The target is the bacterial coenzyme PQQ synthesis protein D (PqqD): MPTSNQEVLSIVFRILEGLEYEVSPEGIVTILEKQEHKVQKFFRRLRFNIPKYKRISLDEYGSYIFLQIDGMKTVKDIGEKLEAKYGDKAQPLYERLLLFLNHIEVNCHYIEKINF

The starting nanobody, numbered sequentially along its chain: QVQLVESGGGLVQAGGSLRLSCAASGRTFSIYEMGWFRQAPGKEREFVAAISWSSGRTYYADSVKGRFTISRDNAKNTVYLQMNSLKPEDTAVYYCAANDGFFGIVQDERFYDYWGQGTQVTVSS

Predicted starting complex, target first:
Amino acid sequence: MPTSNQEVLSIVFRILEGLEYEVSPEGIVTILEKQEHKVQKFFRRLRFNIPKYKRISLDEYGSYIFLQIDGMKTVKDIGEKLEAKYGDKAQPLYERLLLFLNHIEVNCHYIEKINF
Amino acid sequence: QVQLVESGGGLVQAGGSLRLSCAASGRTFSIYEMGWFRQAPGKEREFVAAISWSSGRTYYADSVKGRFTISRDNAKNTVYLQMNSLKPEDTAVYYCAANDGFFGIVQDERFYDYWGQGTQVTVSS
């Protein structure tokens, strides 16, 4: 079945269970990615000072979008909140929103679609 | 349609300072974020610092926080990286990068659309 723009706007995402992140007082999200590379684990066993987490900061707009992902809001709902908060600065709104959501789902594995 | 040109690299003793510049030209009104990445020989390119064009908010890699300061001059479409207390491990080619979109991951190079040619920074012990 072809996916229409209407179907994409109805998608609901959730943040993957176990994803660790911090939110600054200014609302900036930092993702804490575990560094599970075999070499890094080896050096930790030898008590070398290798950080357990890599810190990945989202920008202002990415942080706001991420914080709207609650397993209940659709893409359309999130877009309406972006437009209300940022107005013209968010344009072109849905193109940018969908690119970001697809990236953090497919490439980063921070979120997933909810299938109903 | 944005061109980025880095300058200010060079050879410096450990503990010293350098100031990198990145001048943007072309369709600069569309730039949203600018930043610096670096690549040491045999390593993957890594994030250093970034600044939001609209808000001025700054972001730093943990390895440079407290030593490096990113700033901007909107009138000149230029971003600066002030590097203090330099260490031999800061030796790398430093690349300026920019995006004309927002909704990104500051530290992910895939969200940067434009890249400079790089400038070499070498820190001797």

The structures and binding effects described here may be plausible, but all are computed and none is measured.

S52K + F103L + V106Y is expected to be a weaker binder than the starting design. In the starting nanobody, Ser52 in CDR2 hydrogen-bonds to target Glu60. In CDR3, Phe103 lies against a largely hydrophobic patch that includes target Tyr61, Ile65 and Phe100, while Val106 pairs its backbone with target Ser57. The mutant yields no reliable pose, so we cannot tell which disturbance matters.

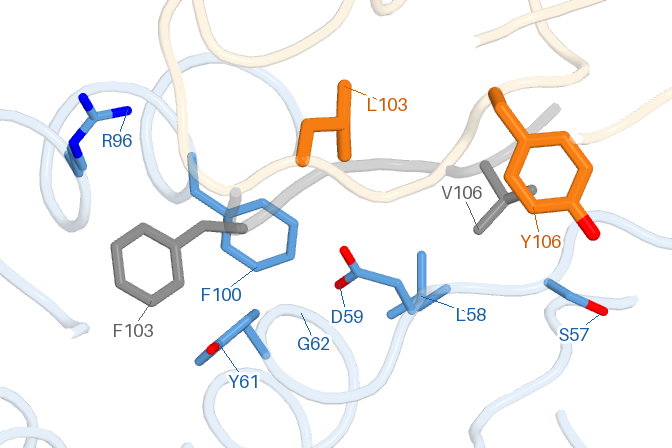
F103L and V106Y near target Ser57, Asp59, Tyr61 and Phe100, with old side chains in gray, new ones in orange and target residues in blue. In every panel, a dashed line is a polar contact in that particular model; some don't hold up in repeat predictions, and the text doesn't count them.

F29S + R57I + D108E gives a predicted gain and becomes the running best. In CDR2, Ile57 keeps the arginine's contacts with target Glu26 and Ile28 and adds Glu60, and the nanobody's Tyr59 now reaches Ile28 too. CDR3's Glu108 hydrogen-bonds to target His103, as the aspartate did, and position 29 in CDR1 makes no lasting contact either way. Better nonpolar packing around Ile28 is a reasonable explanation, though no mutation is tested alone.

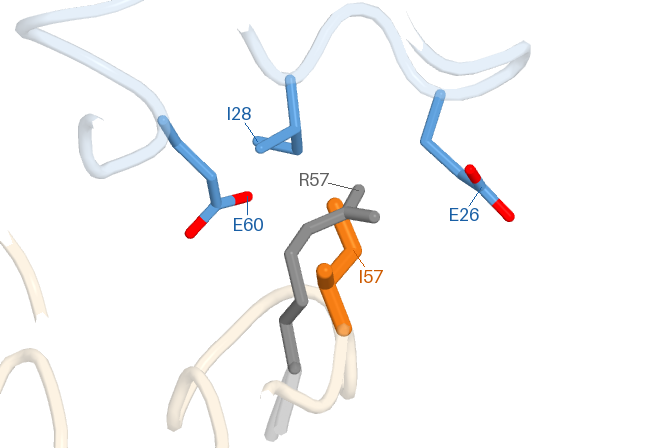
R57I beside target Glu26, Ile28 and Glu60.

With Y59V + F103R, the prediction is a loss against the running best. Valine hardly reaches target Ile28 and Ser57, on which the tyrosine rested. Arg103 makes a backbone hydrogen bond to target Asp59, but gives up the phenylalanine's hydrophobic contacts and brings a positive charge close to target Arg96. Both lost packing and repulsion probably contribute.

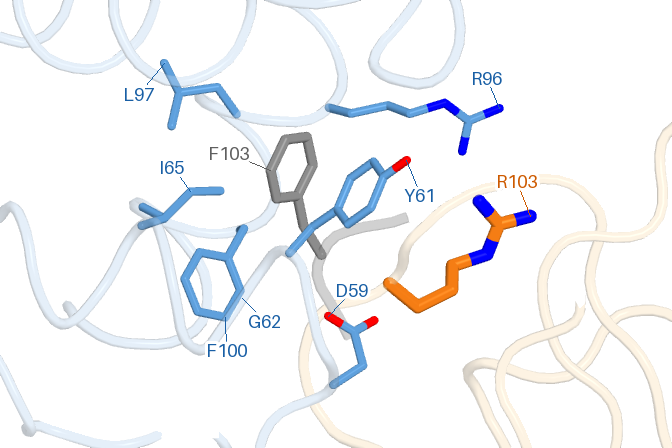
F103R among target Tyr61, Ile65, Arg96 and Phe100.

E33N + S55K + F102I leaves predicted binding essentially unchanged, and the running best stays. Asn33 removes a CDR1 negative charge from beside target Asp59, Lys55 in CDR2 turns a hydrogen bond with target Glu60 into a salt bridge, and Ile102 in CDR3 meets target Tyr61, where the phenylalanine had only glancing contacts. However, the nanobody's Ser52 and Ile57 let go of Glu60, and its Tyr59 leaves target Ile28. The improved electrostatics may be offset by a less well seated CDR2.

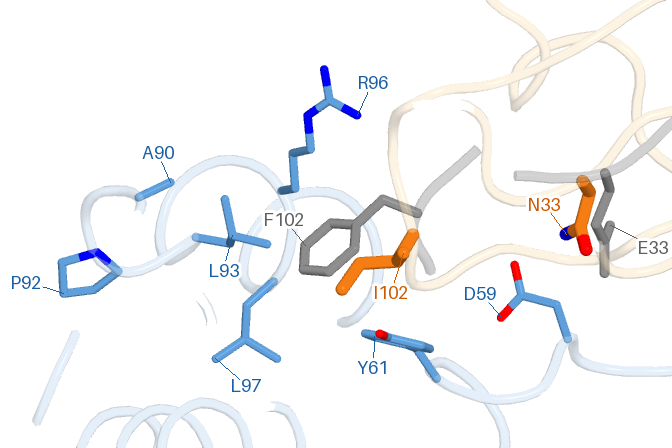
F102I and E33N with target Asp59, Tyr61 and Arg96.

I57H + Q107Y is expected to bind more weakly. His57 retains target Ile28 but loses Glu26 and Glu60. In CDR3, Gln107 hydrogen-bonded to both the side chain and the backbone of target Ser57, whereas the tyrosine simply leans on target Ile56. That ring seems a poor exchange for a well-placed amide, although the histidine may share the blame.

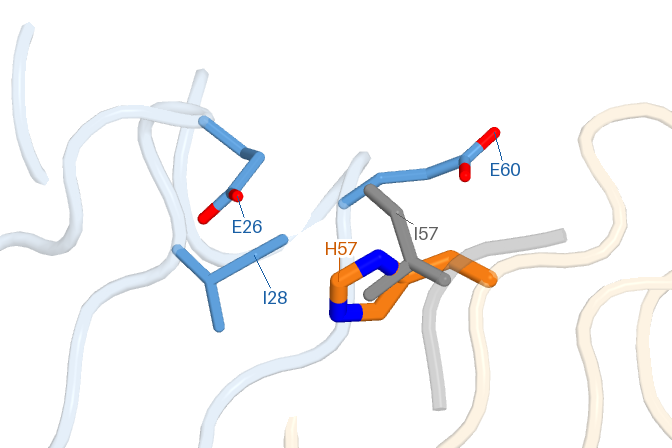
I57H next to target Glu26, Ile28 and Glu60.

A predicted loss follows from S55D + G101E + F102M. Met102 picks up target Tyr61, and Glu101 in CDR3 only brushes target Arg96, as the glycine did. Asp55 loses the serine's hydrogen bond to target Glu60, and the nanobody's Ser52 and Ile57 disengage from that residue as well. I suspect the new carboxylate and Glu60 repel each other.

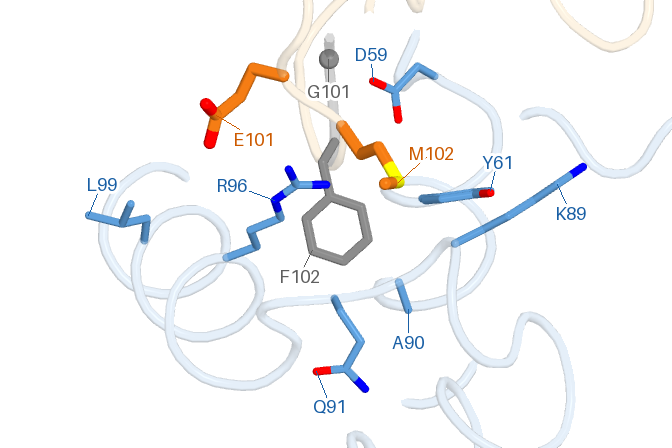
F102M and G101E near target Tyr61 and Arg96.

D100E + I105S + Q107T, all in CDR3, is expected to be a weaker binder. Asp100 held target Arg96 through a salt bridge and a backbone hydrogen bond, and the longer glutamate keeps neither. Ser105 trades the isoleucine's packing on target Ile56 and Leu58 for a hydrogen bond to the backbone of target Ser57. Thr107 still bonds to that backbone but no longer to the serine side chain. Each substitution gives something up, so the cost may be shared.

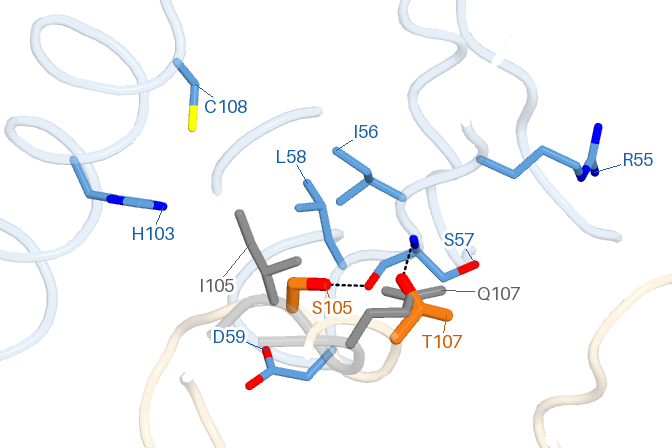
I105S and Q107T along target Ile56, Ser57 and Leu58.

For Y59H + V106N, the predicted loss is large. Both original nanobody residues rest on target Ser57, with Tyr59 also covering target Ile28 and Val106 touching target Asp59. No dependable pose emerges for the mutant. Asparagine can in principle make the same backbone bonds as valine, but it favors an extended strand less and is more polar, which could unsettle the pairing. The histidine's part cannot be separated out.

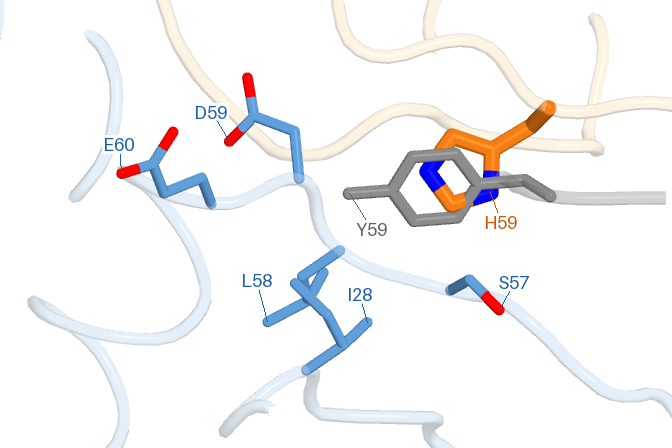
Y59H by target Ile28, Ser57 and Asp59.

I57S + E108D comes out as a predicted loss. The small serine abandons the isoleucine's contacts with target Glu26, Ile28 and Glu60, and the nanobody's Ser52 loses its bond to Glu60. The shorter Asp108 scarcely reaches target His103. Since aspartate did make that bond in the starting design, the missing bulk at position 57 seems the likelier cause.

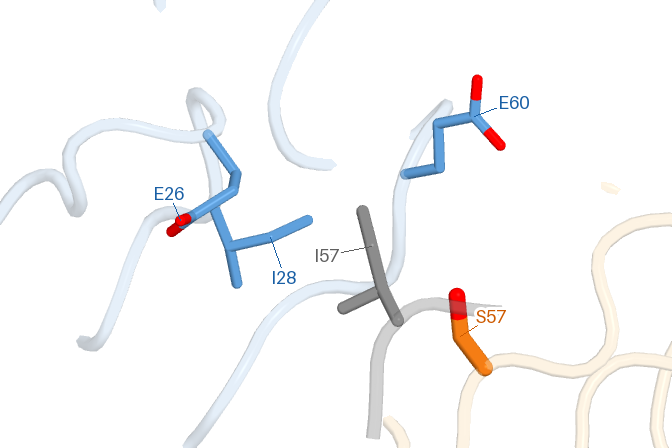
I57S facing target Glu26, Ile28 and Glu60.

F102I + F111D makes no appreciable difference to predicted binding and is not kept. Ile102 settles against target Arg96, which the phenylalanine only grazed. In CDR3, Asp111 gives up the ring's contact with target His103 and finds no other partner. Either the effects cancel or neither phenylalanine contributes much here.

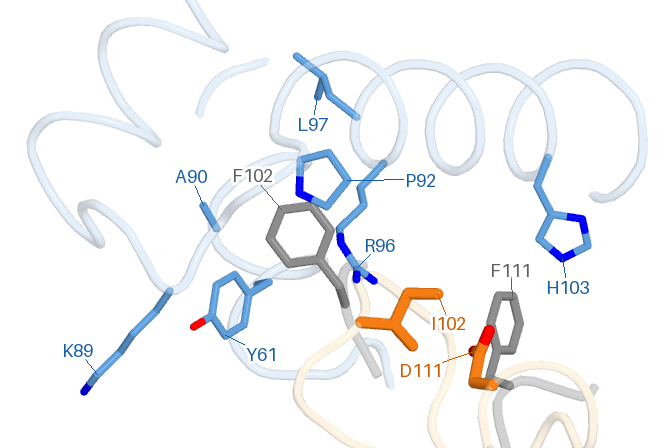
F102I and F111D with target Tyr61, Arg96 and His103.

Y59F + D100S + I105W is expected to weaken binding. Trp105 keeps target Ile56 and Leu58 and extends to His103, Ile104, Cys108 and Tyr110. But Ser100 cannot form the salt bridge to target Arg96, Phe59 no longer touches target Ser57, and the nanobody's Ile57, Val106 and Arg110 each shed some packing. The larger footprint of the tryptophan apparently does not cover these costs, and its bulk may cause some of them.

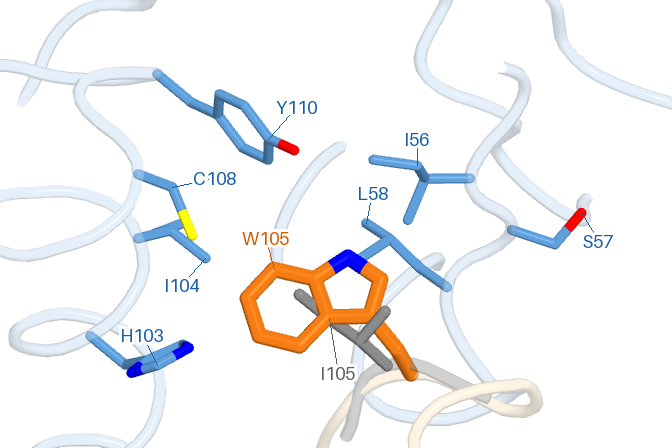
I105W among target Ile56, Leu58, His103 and Tyr110.

S55V + G104Y also brings a predicted loss. In CDR3, Tyr104 preserves the glycine's backbone hydrogen bonds to target Asp59 and adds packing, so there is no obvious damage there. Val55 has no hydroxyl to offer target Glu60, and the nanobody's Ile57 slips away from that glutamate too. The lost hydrogen bond is the more visible problem, though replacing a glycine might also strain the loop.

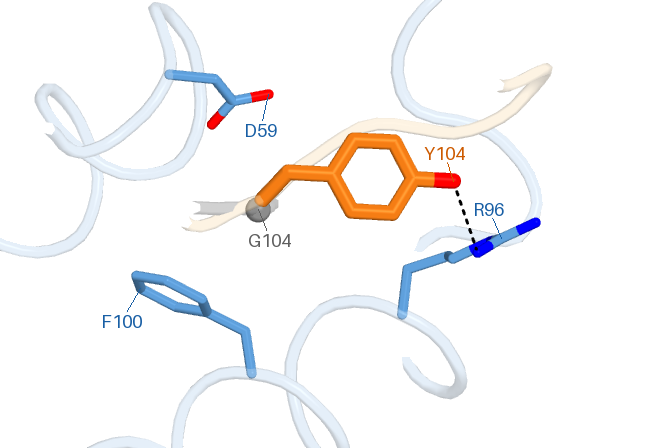
G104Y with target Asp59, Arg96 and Phe100.

E33M + F111L produces a large predicted gain and takes over as the running best. Neither new side chain grips the target: Met33 has no persistent contact, and Leu111 leaves target His103 to skim Asp59. The nanobody's Ile105 even loses target Leu58. What disappears is the Glu33 carboxylate next to target Asp59, so relief of repulsion is the natural inference. Asn33 removed the same charge without a net benefit, but it came with other mutations and a loosened CDR2.

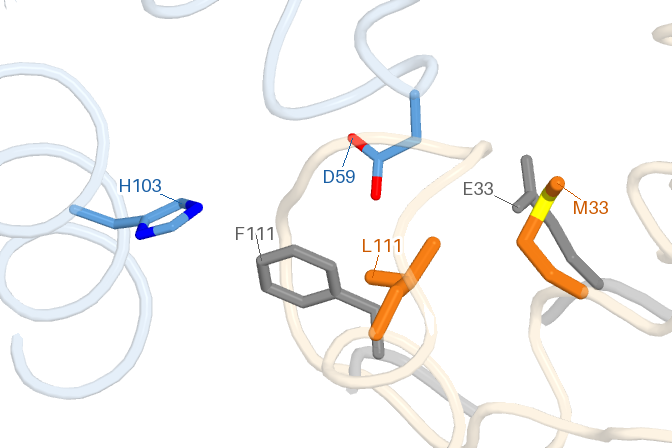
E33M and F111L near target Asp59 and His103.

S55T + F102S + L111F is expected to be a stronger binder still, and it becomes the running best. Thr55 keeps the hydrogen bond to target Glu60 and also packs against it, as its extra methyl group would allow. The restored Phe111 now rests on target Asp59, and Tyr32 in CDR1 gains a bond to the Glu60 backbone. Ser102 drops the phenylalanine's contact with target Leu99, with no evident penalty. That Phe111 can return in a predicted improvement hints that Met33 drove the preceding gain.

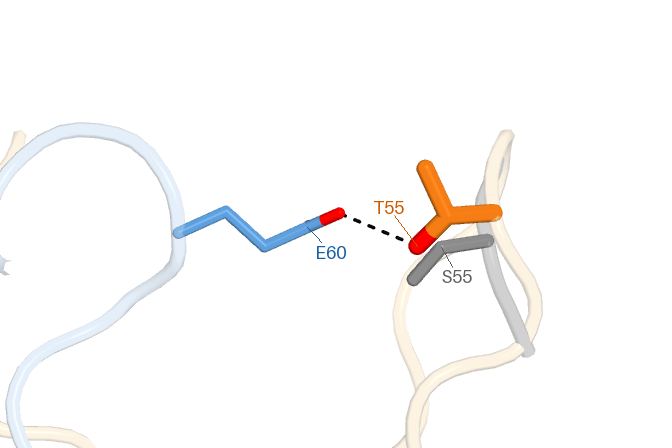
S55T beside target Glu60.

F103E + F111K is expected to be a much weaker binder. Both new residues form salt bridges, Glu103 with target Arg96 and Lys111 with target Asp59. Yet the glutamate loses the ring's contacts with target Ile65 and Leu97, and the nanobody's Tyr32 comes away from Asp59 and the Glu60 backbone. Placing a charge against a hydrophobic patch probably costs more than the ion pairs return, consistent with the earlier mutant that put arginine there.

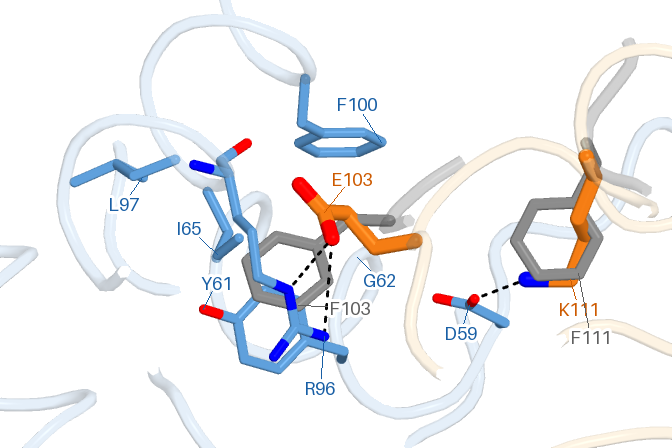
F103E and F111K with target Asp59, Ile65, Arg96 and Leu97.

The best design overall carries F29S + E33M + S55T + R57I + F102S + D108E. Its interface is modelled with confidence, and it is expected to bind much more strongly than the starting nanobody: QVQLVESGGGLVQAGGSLRLSCAASGRTSSIYMMGWFRQAPGKEREFVAAISWSTGITYYADSVKGRFTISRDNAKNTVYLQMNSLKPEDTAVYYCAANDGSFGIVQEERFYDYWGQGTQVTVSS

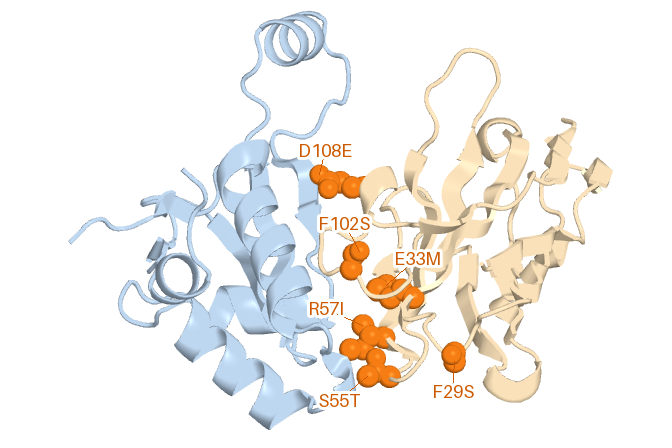
The final complex, with the target in pale blue, the nanobody in pale orange and the side chains that differ from the start as orange spheres.

The predictions favor a nanobody whose CDR3 runs along target residues 56 to 59, with Gly104 and Val106 making backbone hydrogen bonds, Ile105 covering target Ile56 and the Gln107 amide engaging target Ser57. They favor phenylalanine at nanobody position 103, against the patch formed by target Tyr61, Ile65, Leu97 and Phe100. Asp100 is retained near target Arg96, although the final model shows Gly101 making the bond to it, and Glu108 and Arg110 hold target His103.

In CDR2, the preference is for small hydroxyl side chains at 52 and 55 to bond with target Glu60, and for isoleucine at 57 and tyrosine at 59 to cover target Ile28. In CDR1, Tyr32 engages target Asp59 and Glu60, and an uncharged methionine is favored at 33. Nanobody positions 102 and 111 look comparatively tolerant. The things to avoid appear to be acidic side chains at 33 or 55, either charge at 103, and changes that trade the existing packing and hydrogen bonds for extra bulk or a new salt bridge. Because the mutations always came in groups, each of these preferences remains an inference.